# Nanobody design against a DUF3343 domain-containing protein

The target is a DUF3343 domain-containing protein from Eubacteriales, possibly one domain of a longer chain.

Target sequence: MAEETHTRRNFLRRDRENRCFMTFPNTTEAIKMEACCHAAGLPGRLVPVPGEITAGCGLAWMAERSWREEMEKLAENSRVIYEAVYEN

Starting nanobody: QVQLVESGGGLVQAGDSLRLSCAASGLPLSNYLPGWFRQAPGREREFVASISAAGVVIYGTDSVKGRFAISRDNAKNTMYLQMNSLKPEDTAVYYCAARPARPEGSSERYWGQGTQVTVSS

Predicted structure:
Amino acid sequence: MAEETHTRRNFLRRDRENRCFMTFPNTTEAIKMEACCHAAGLPGRLVPVPGEITAGCGLAWMAERSWREEMEKLAENSRVIYEAVYEN
Amino acid sequence: QVQLVESGGGLVQAGDSLRLSCAASGLPLSNYLPGWFRQAPGREREFVASISAAGVVIYGTDSVKGRFAISRDNAKNTMYLQMNSLKPEDTAVYYCAARPARPEGSSERYWGQGTQVTVSS
Repeated sequence: MAEETHTRRNFLRRDRENRCFMTFPNTTEAIKMEACCHAAGLPGRLVPVPGEITAGCGLAWMAERSWREEMEKLAENSRVIYEAVYEN
Repeated sequence: QVQLVESGGGLVQAGDSLRLSCAASGLPLSNYLPGWFRQAPGREREFVASISAAGVVIYGTDSVKGRFAISRDNAKNTMYLQMNSLKPEDTAVYYCAARPARPEGSSERYWGQGTQVTVSS
């Protein structure tokens, strides 16, 4: 396999590993977080919880790791109940 | 071409107020999520506040919430941070930042050069 192709795969893996996931006790809180993020202009989306993470509901809010602090503060400011934030 | 320029920092005493300004050029703040960050010597940069185009504010800590107020003036392409009841713990270099809100992919922030705020007891 070509060196250039291998480097491009590693770059894409780094992008995926540059994510964080906020988990929730139930779907209501996950949907609430999505609405709050949209109103606040925070990028991200709801995704299925990655298989290695244990969560109360099957949806997590995913965004780039660089948004982690804003996500946590928005949830706290908006009284969204979340369990944890994981980085990969 | 893109520039964010902070102003309004200085040396003040505990309990005083300061107003920081961030003037943007080369990008319309209406298309970005502008905000303020700060960094004290030897500490990691911390998020202070941001304001969306819809006016939704996110605060970094409860101690900032209620003391600091962020606002924007899209016509002047400028963002402000009103800092009241300043404490020595607020001493830091304050940076304005703007980042495009994108649903996917990498999100790059544009940073200002910073303005020093020093609060003496």

The site is mostly helical. It includes target A39 and A40, the loop from G41 to P43, strand residue E64, and a helical stretch from S66 to N77 where W67 and L74 lie among charged side chains. Numbering is sequential along each chain and follows no antibody scheme.

All structures and binding effects described here are computed, and none has been measured. Each round is compared with the parent sequence, the best design so far, and swaps are carried forward only where stated.

## Round 1: L33N

Swapping CDR1 L33 for asparagine is predicted to be harmful. The leucine rests against target W67, and with asparagine the nanobody cannot be placed reliably. A polar amide is probably a poor substitute for hydrocarbon beside the indole ring.

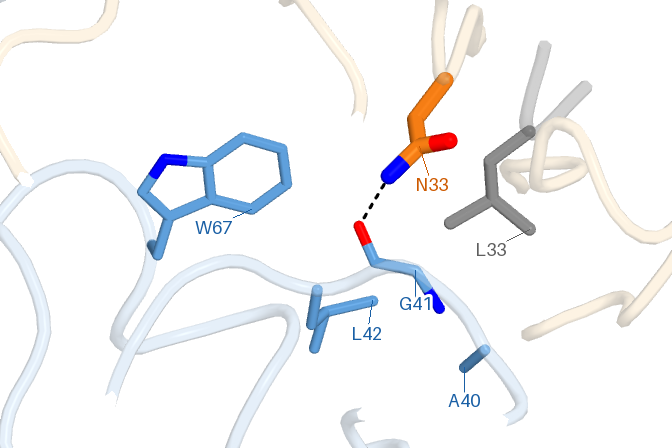
L33N near target A40, G41, L42 and W67, with the old side chain gray, the new one orange and target residues blue. Each close-up shows one of several predicted models, with close polar atoms joined by dashes; the text counts only contacts that most of the models share.

## Round 2: I58V and S107T

Together, I58V in CDR2 and S107T in CDR3 are predicted to be harmful. In the parent sequence, I58 nestles among target A40, L42, K73 and L74, while S107 only grazes target E64. The variant has no dependable pose. Valine may underfill that largely nonpolar patch, but the effects of the swaps cannot be separated.

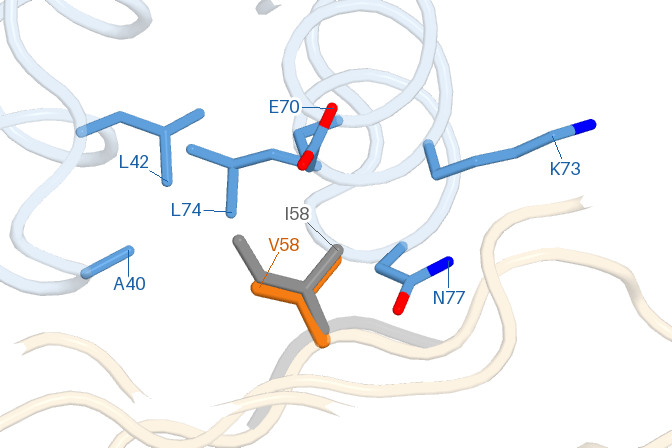
I58V laid onto the parent's pose, with target A40, L42, E70, K73, L74 and N77.

## Round 3: G105D

G105D in CDR3 is also predicted to be harmful. The glycine makes marginal contact with target E64, and the variant's placement is uncertain. Aspartate might be repelled by that glutamate, or the loop might need glycine's backbone freedom.

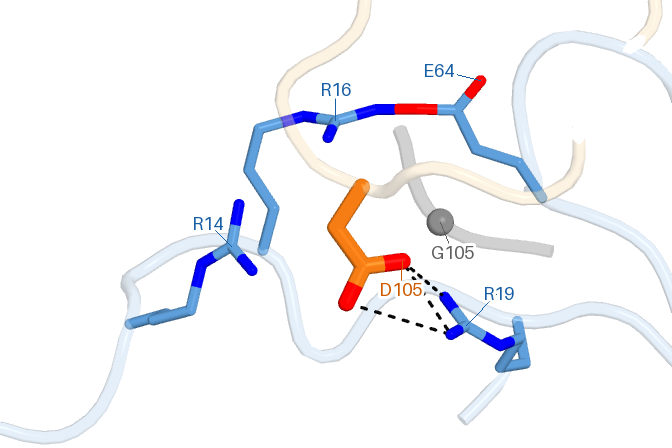
G105D with target R14, R16, R19 and E64.

## Round 4: R99K

The CDR3 swap R99K is predicted to be helpful, and it enters the parent sequence. Like arginine, lysine hydrogen-bonds to target S66 and lies against W67, but its salt bridge goes to target E64 in place of E70. The slimmer side chain may fit more easily between these acids while keeping the positive charge.

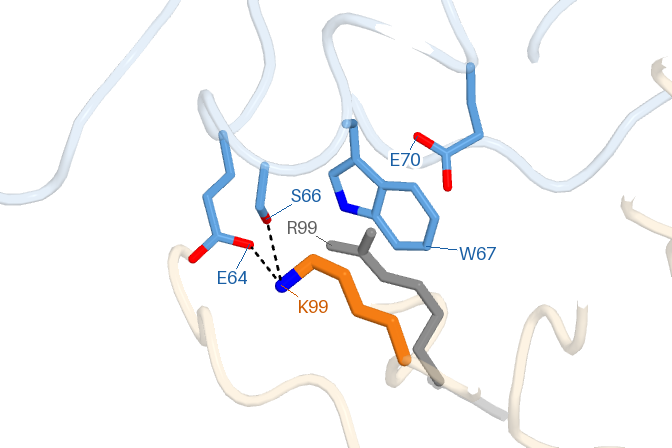
R99K among target E64, S66, W67 and E70.

## Round 5: P100E and P103S

P100E and P103S, both in CDR3, are predicted to be helpful as a pair and are carried forward. Position 100 goes from brushing target P43 and W67 to brushing only W67, and position 103 stays at the fringe of P43. The gains lie elsewhere, with binder I58 settling against target A40 and binder A101 against target P43. Removing proline constraints may let the loop seat better, though neither swap can be credited alone.

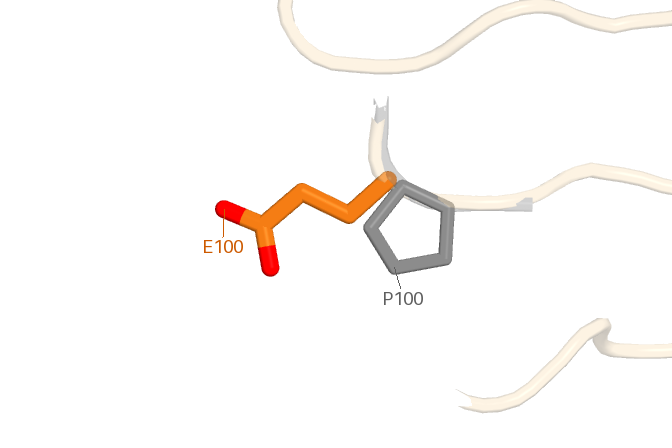
P100E, with no target residue close enough to draw.

## Round 6: L33F

Phenylalanine in place of binder L33 is predicted to be harmful. The ring keeps leucine's contacts with target L42 and W67 and also reaches E70. However, binder F47 loses E70, and binder S52 and V56 lose their hold on target A39. The extra bulk seems to displace neighboring parts of the interface.

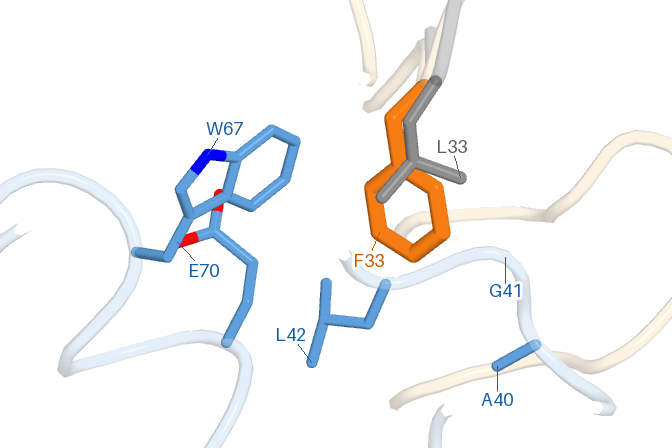
L33F with target A40, G41, L42, W67 and E70.

## Round 7: L33Y

L33Y is predicted to be very harmful. Tyrosine adds target G41 to leucine's partners, L42 and W67. Meanwhile binder F47 loses its backbone hydrogen bond to target E69 and its contact with E70, and binder S52 no longer bonds to the target A39 backbone. Taken with asparagine and phenylalanine, this suggests that the position suits a medium-sized nonpolar side chain.

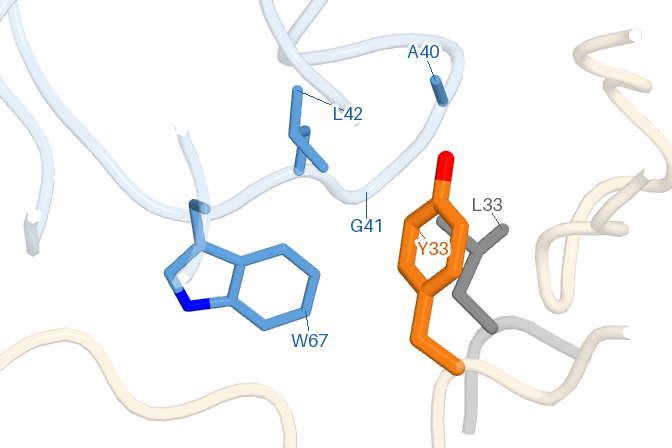
L33Y with target A40, G41, L42 and W67.

## Round 8: R102K

R102K in CDR3 is predicted to be harmless, but it brings no clear gain and is not kept. Either residue only skims target P43, so preserving the charge at this peripheral spot plausibly changes little.

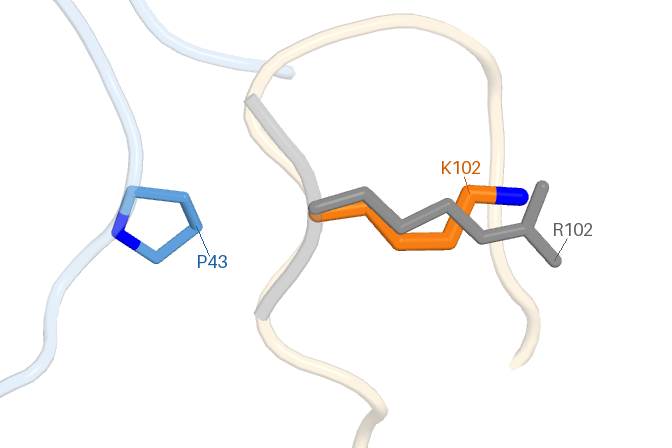
R102K beside target P43.

## Round 9: L33A and K99H

Combining L33A with K99H is predicted to be strongly harmful, and no reliable complex emerges. Alanine is probably too short to cover target L42 and W67 as leucine does. Histidine, shorter than lysine and mostly neutral, is unlikely to keep the salt bridge to target E64 and may miss S66 too. Either swap or both could be responsible.

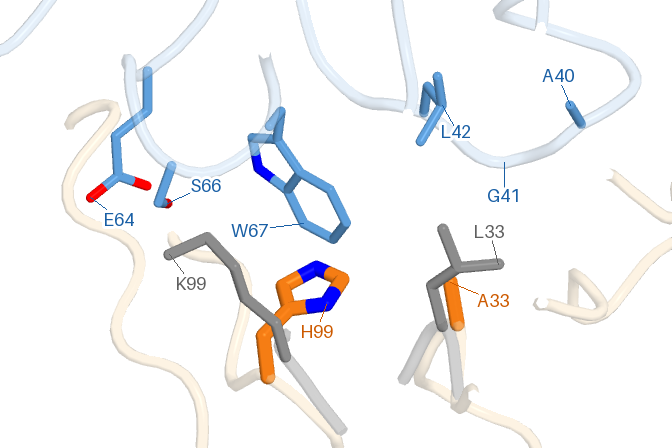
K99H and L33A laid onto the parent's pose, with target A40, G41, L42, E64, S66 and W67.

## Round 10: P34M

In CDR1, P34M is predicted to be very harmful. The proline has no consistent contact with the target and the variant has no trustworthy pose, so contacts do not explain the result. Proline may help shape the backbone that presents binder L33.

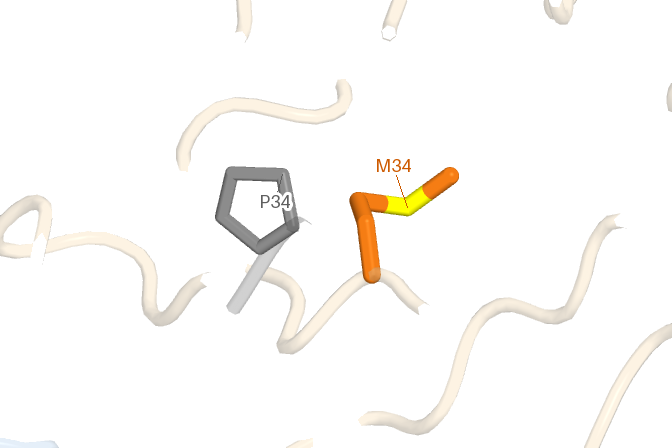
P34M, with no target residue within drawing range.

## Round 11: A54K

The CDR2 swap A54K is predicted to be harmless, with about the same result as the parent sequence, which stays unchanged. Alanine and lysine alike hardly meet target A39, and the longer side chain probably extends into solvent.

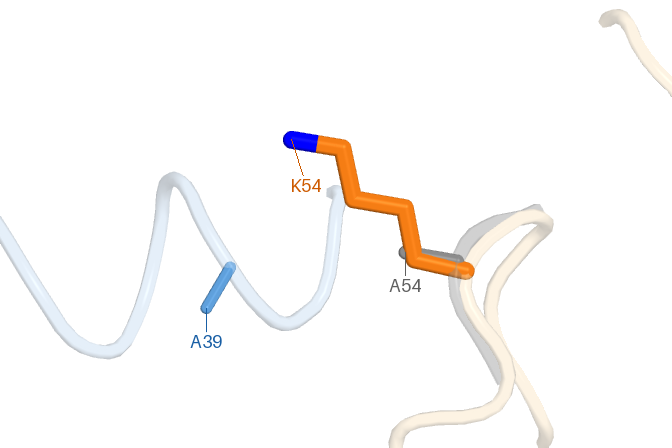
A54K beside target A39.

## Round 12: Y59H and A101Y

Y59H in CDR2 with A101Y in CDR3 is predicted to be harmful. Position 59 retains its hydrogen bond to target N77, which uses the binder's backbone. Position 101 leaves target P43 for G41 and W67, and binder K99 gains packing against target S66. Binder F47 gives up its bond to target E69 and its contact with E70, and binder S52 its bond to target A39. The resemblance to L33Y hints at crowding by the new tyrosine, although Y59H may contribute.

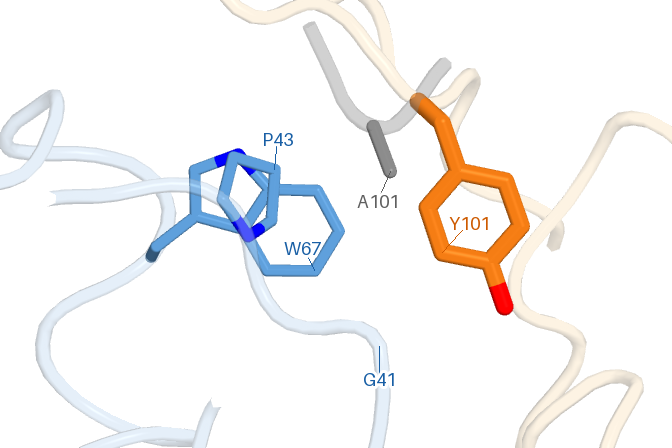
A101Y with target G41, P43 and W67.

## Round 13: S52T and Y59G

The CDR2 pair S52T and Y59G is predicted to be highly harmful. In the parent sequence, S52 bonds to the target A39 backbone and sits against A40, while the Y59 backbone bonds to target N77. The variant cannot be positioned with confidence. Threonine's methyl group could crowd a close fit, or glycine could loosen the backbone.

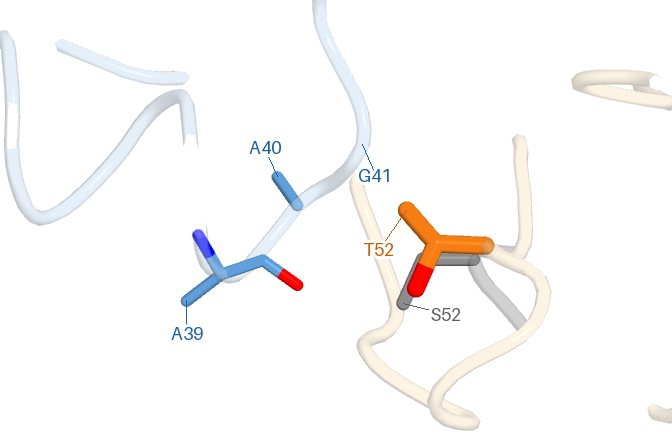
S52T laid onto the parent's pose, with target A39, A40 and G41.

## Round 14: S106R

S106R in CDR3 is predicted to be harmful. Serine sits snugly against target E64, whereas arginine only grazes E64 and N18. Binder K99 gains a bond to the target S66 backbone but loses its salt bridge to E64, and binder F47 and I58 slip off target E70 and A40, respectively. Despite its complementary charge, arginine appears too large here.

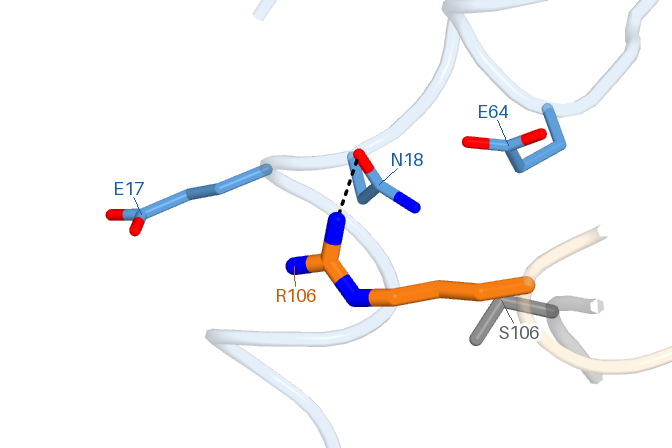
S106R with target E17, N18 and E64.

## Round 15: A53P

A53P in CDR2 is predicted to be very helpful and joins the parent sequence. Alanine has no steady partner, but proline lies against target G41 and W67, and the pose shifts. Binder S52 moves its hydrogen bond from the backbone of target A39 to that of A40. Binder A54 now rests on A40 too and bonds with it backbone to backbone.

These gains apparently outweigh losing the bond from binder F47 to target E69 and the contact of binder V56 with target A39. Proline may both stiffen the loop and offer the tryptophan a compact nonpolar surface.

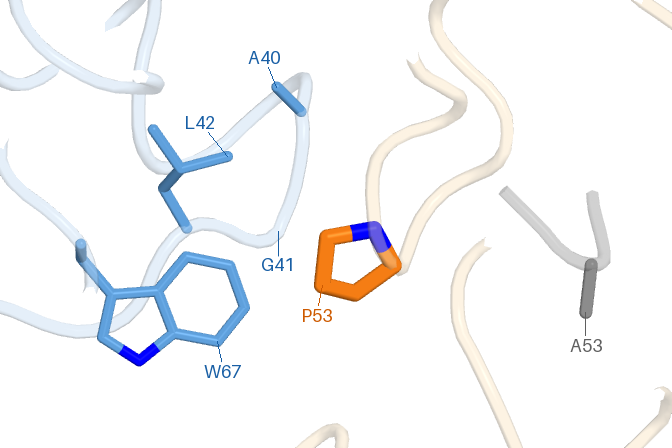
A53P, with the old binder laid onto the new pose, near target A40, G41, L42 and W67.

## Round 16: P53M and S107N

Making P53M and S107N together is predicted to be very harmful, and leaves no reliable pose. In the parent sequence, P53 meets target G41 and W67, while S107 bonds through its backbone to target S66 and both bonds to and leans on W67. Methionine lacks proline's rigidity and asparagine is bulkier than serine, so either could disturb the fit.

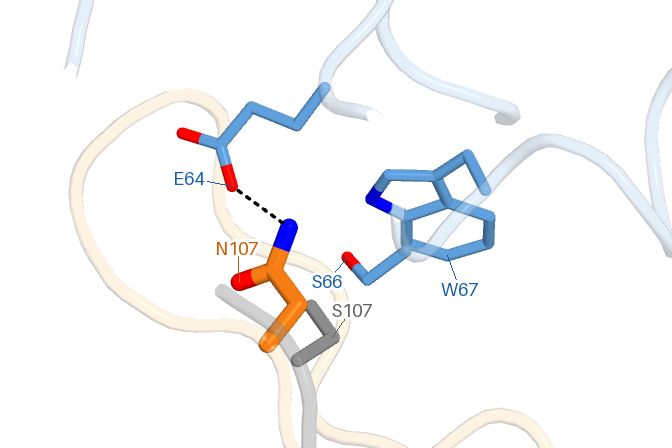
S107N with target E64, S66 and W67.

## The final design: A53P, R99K, P100E and P103S

The best design overall comes from round 15. It is predicted to bind far better than the start, with a confidently modelled interface.

Final sequence: QVQLVESGGGLVQAGDSLRLSCAASGLPLSNYLPGWFRQAPGREREFVASISPAGVVIYGTDSVKGRFAISRDNAKNTMYLQMNSLKPEDTAVYYCAAKEARSEGSSERYWGQGTQVTVSS

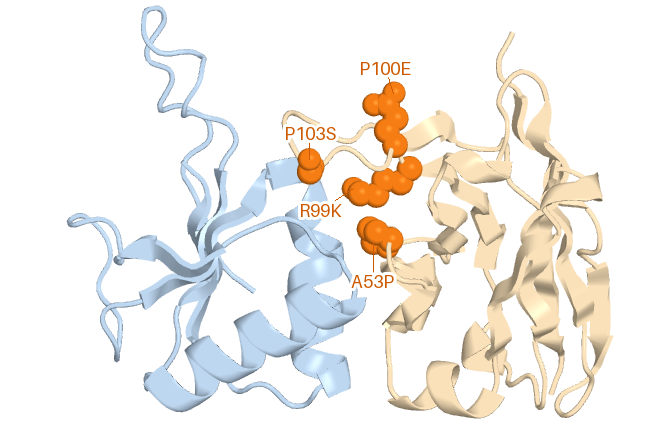
The whole final complex, with the target pale blue, the binder pale orange and side chains that differ from the start as orange spheres.

## What this target wants from a binder

The predictions favor surrounding target W67 with close-fitting side chains: leucine at binder position 33, proline at 53, lysine at 99 and serine at 107. Positive charge suits the nearby acids. In the final pose, binder K99 and R109 form salt bridges with target E70, so lysine's earlier pairing with E64 appears dispensable.

In CDR2, the favored design holds target A40 with small residues, S52, A54 and V56. Nonpolar binder I58 lies along target E70, K73 and L74, and the backbone of binder Y59 bonds to target N77. The framework aromatics F37 and F47 cover target E69.

The predictions also favor keeping binder P34 and G105 and replacing the prolines at 100 and 103 together. They disfavor asparagine or aromatic rings at binder position 33 and arginine at 106. Paired swaps suggest, less certainly, avoiding a smaller residue at 58, histidine at 99, glycine at 59 and extra bulk at 52, 53, 101 or 107.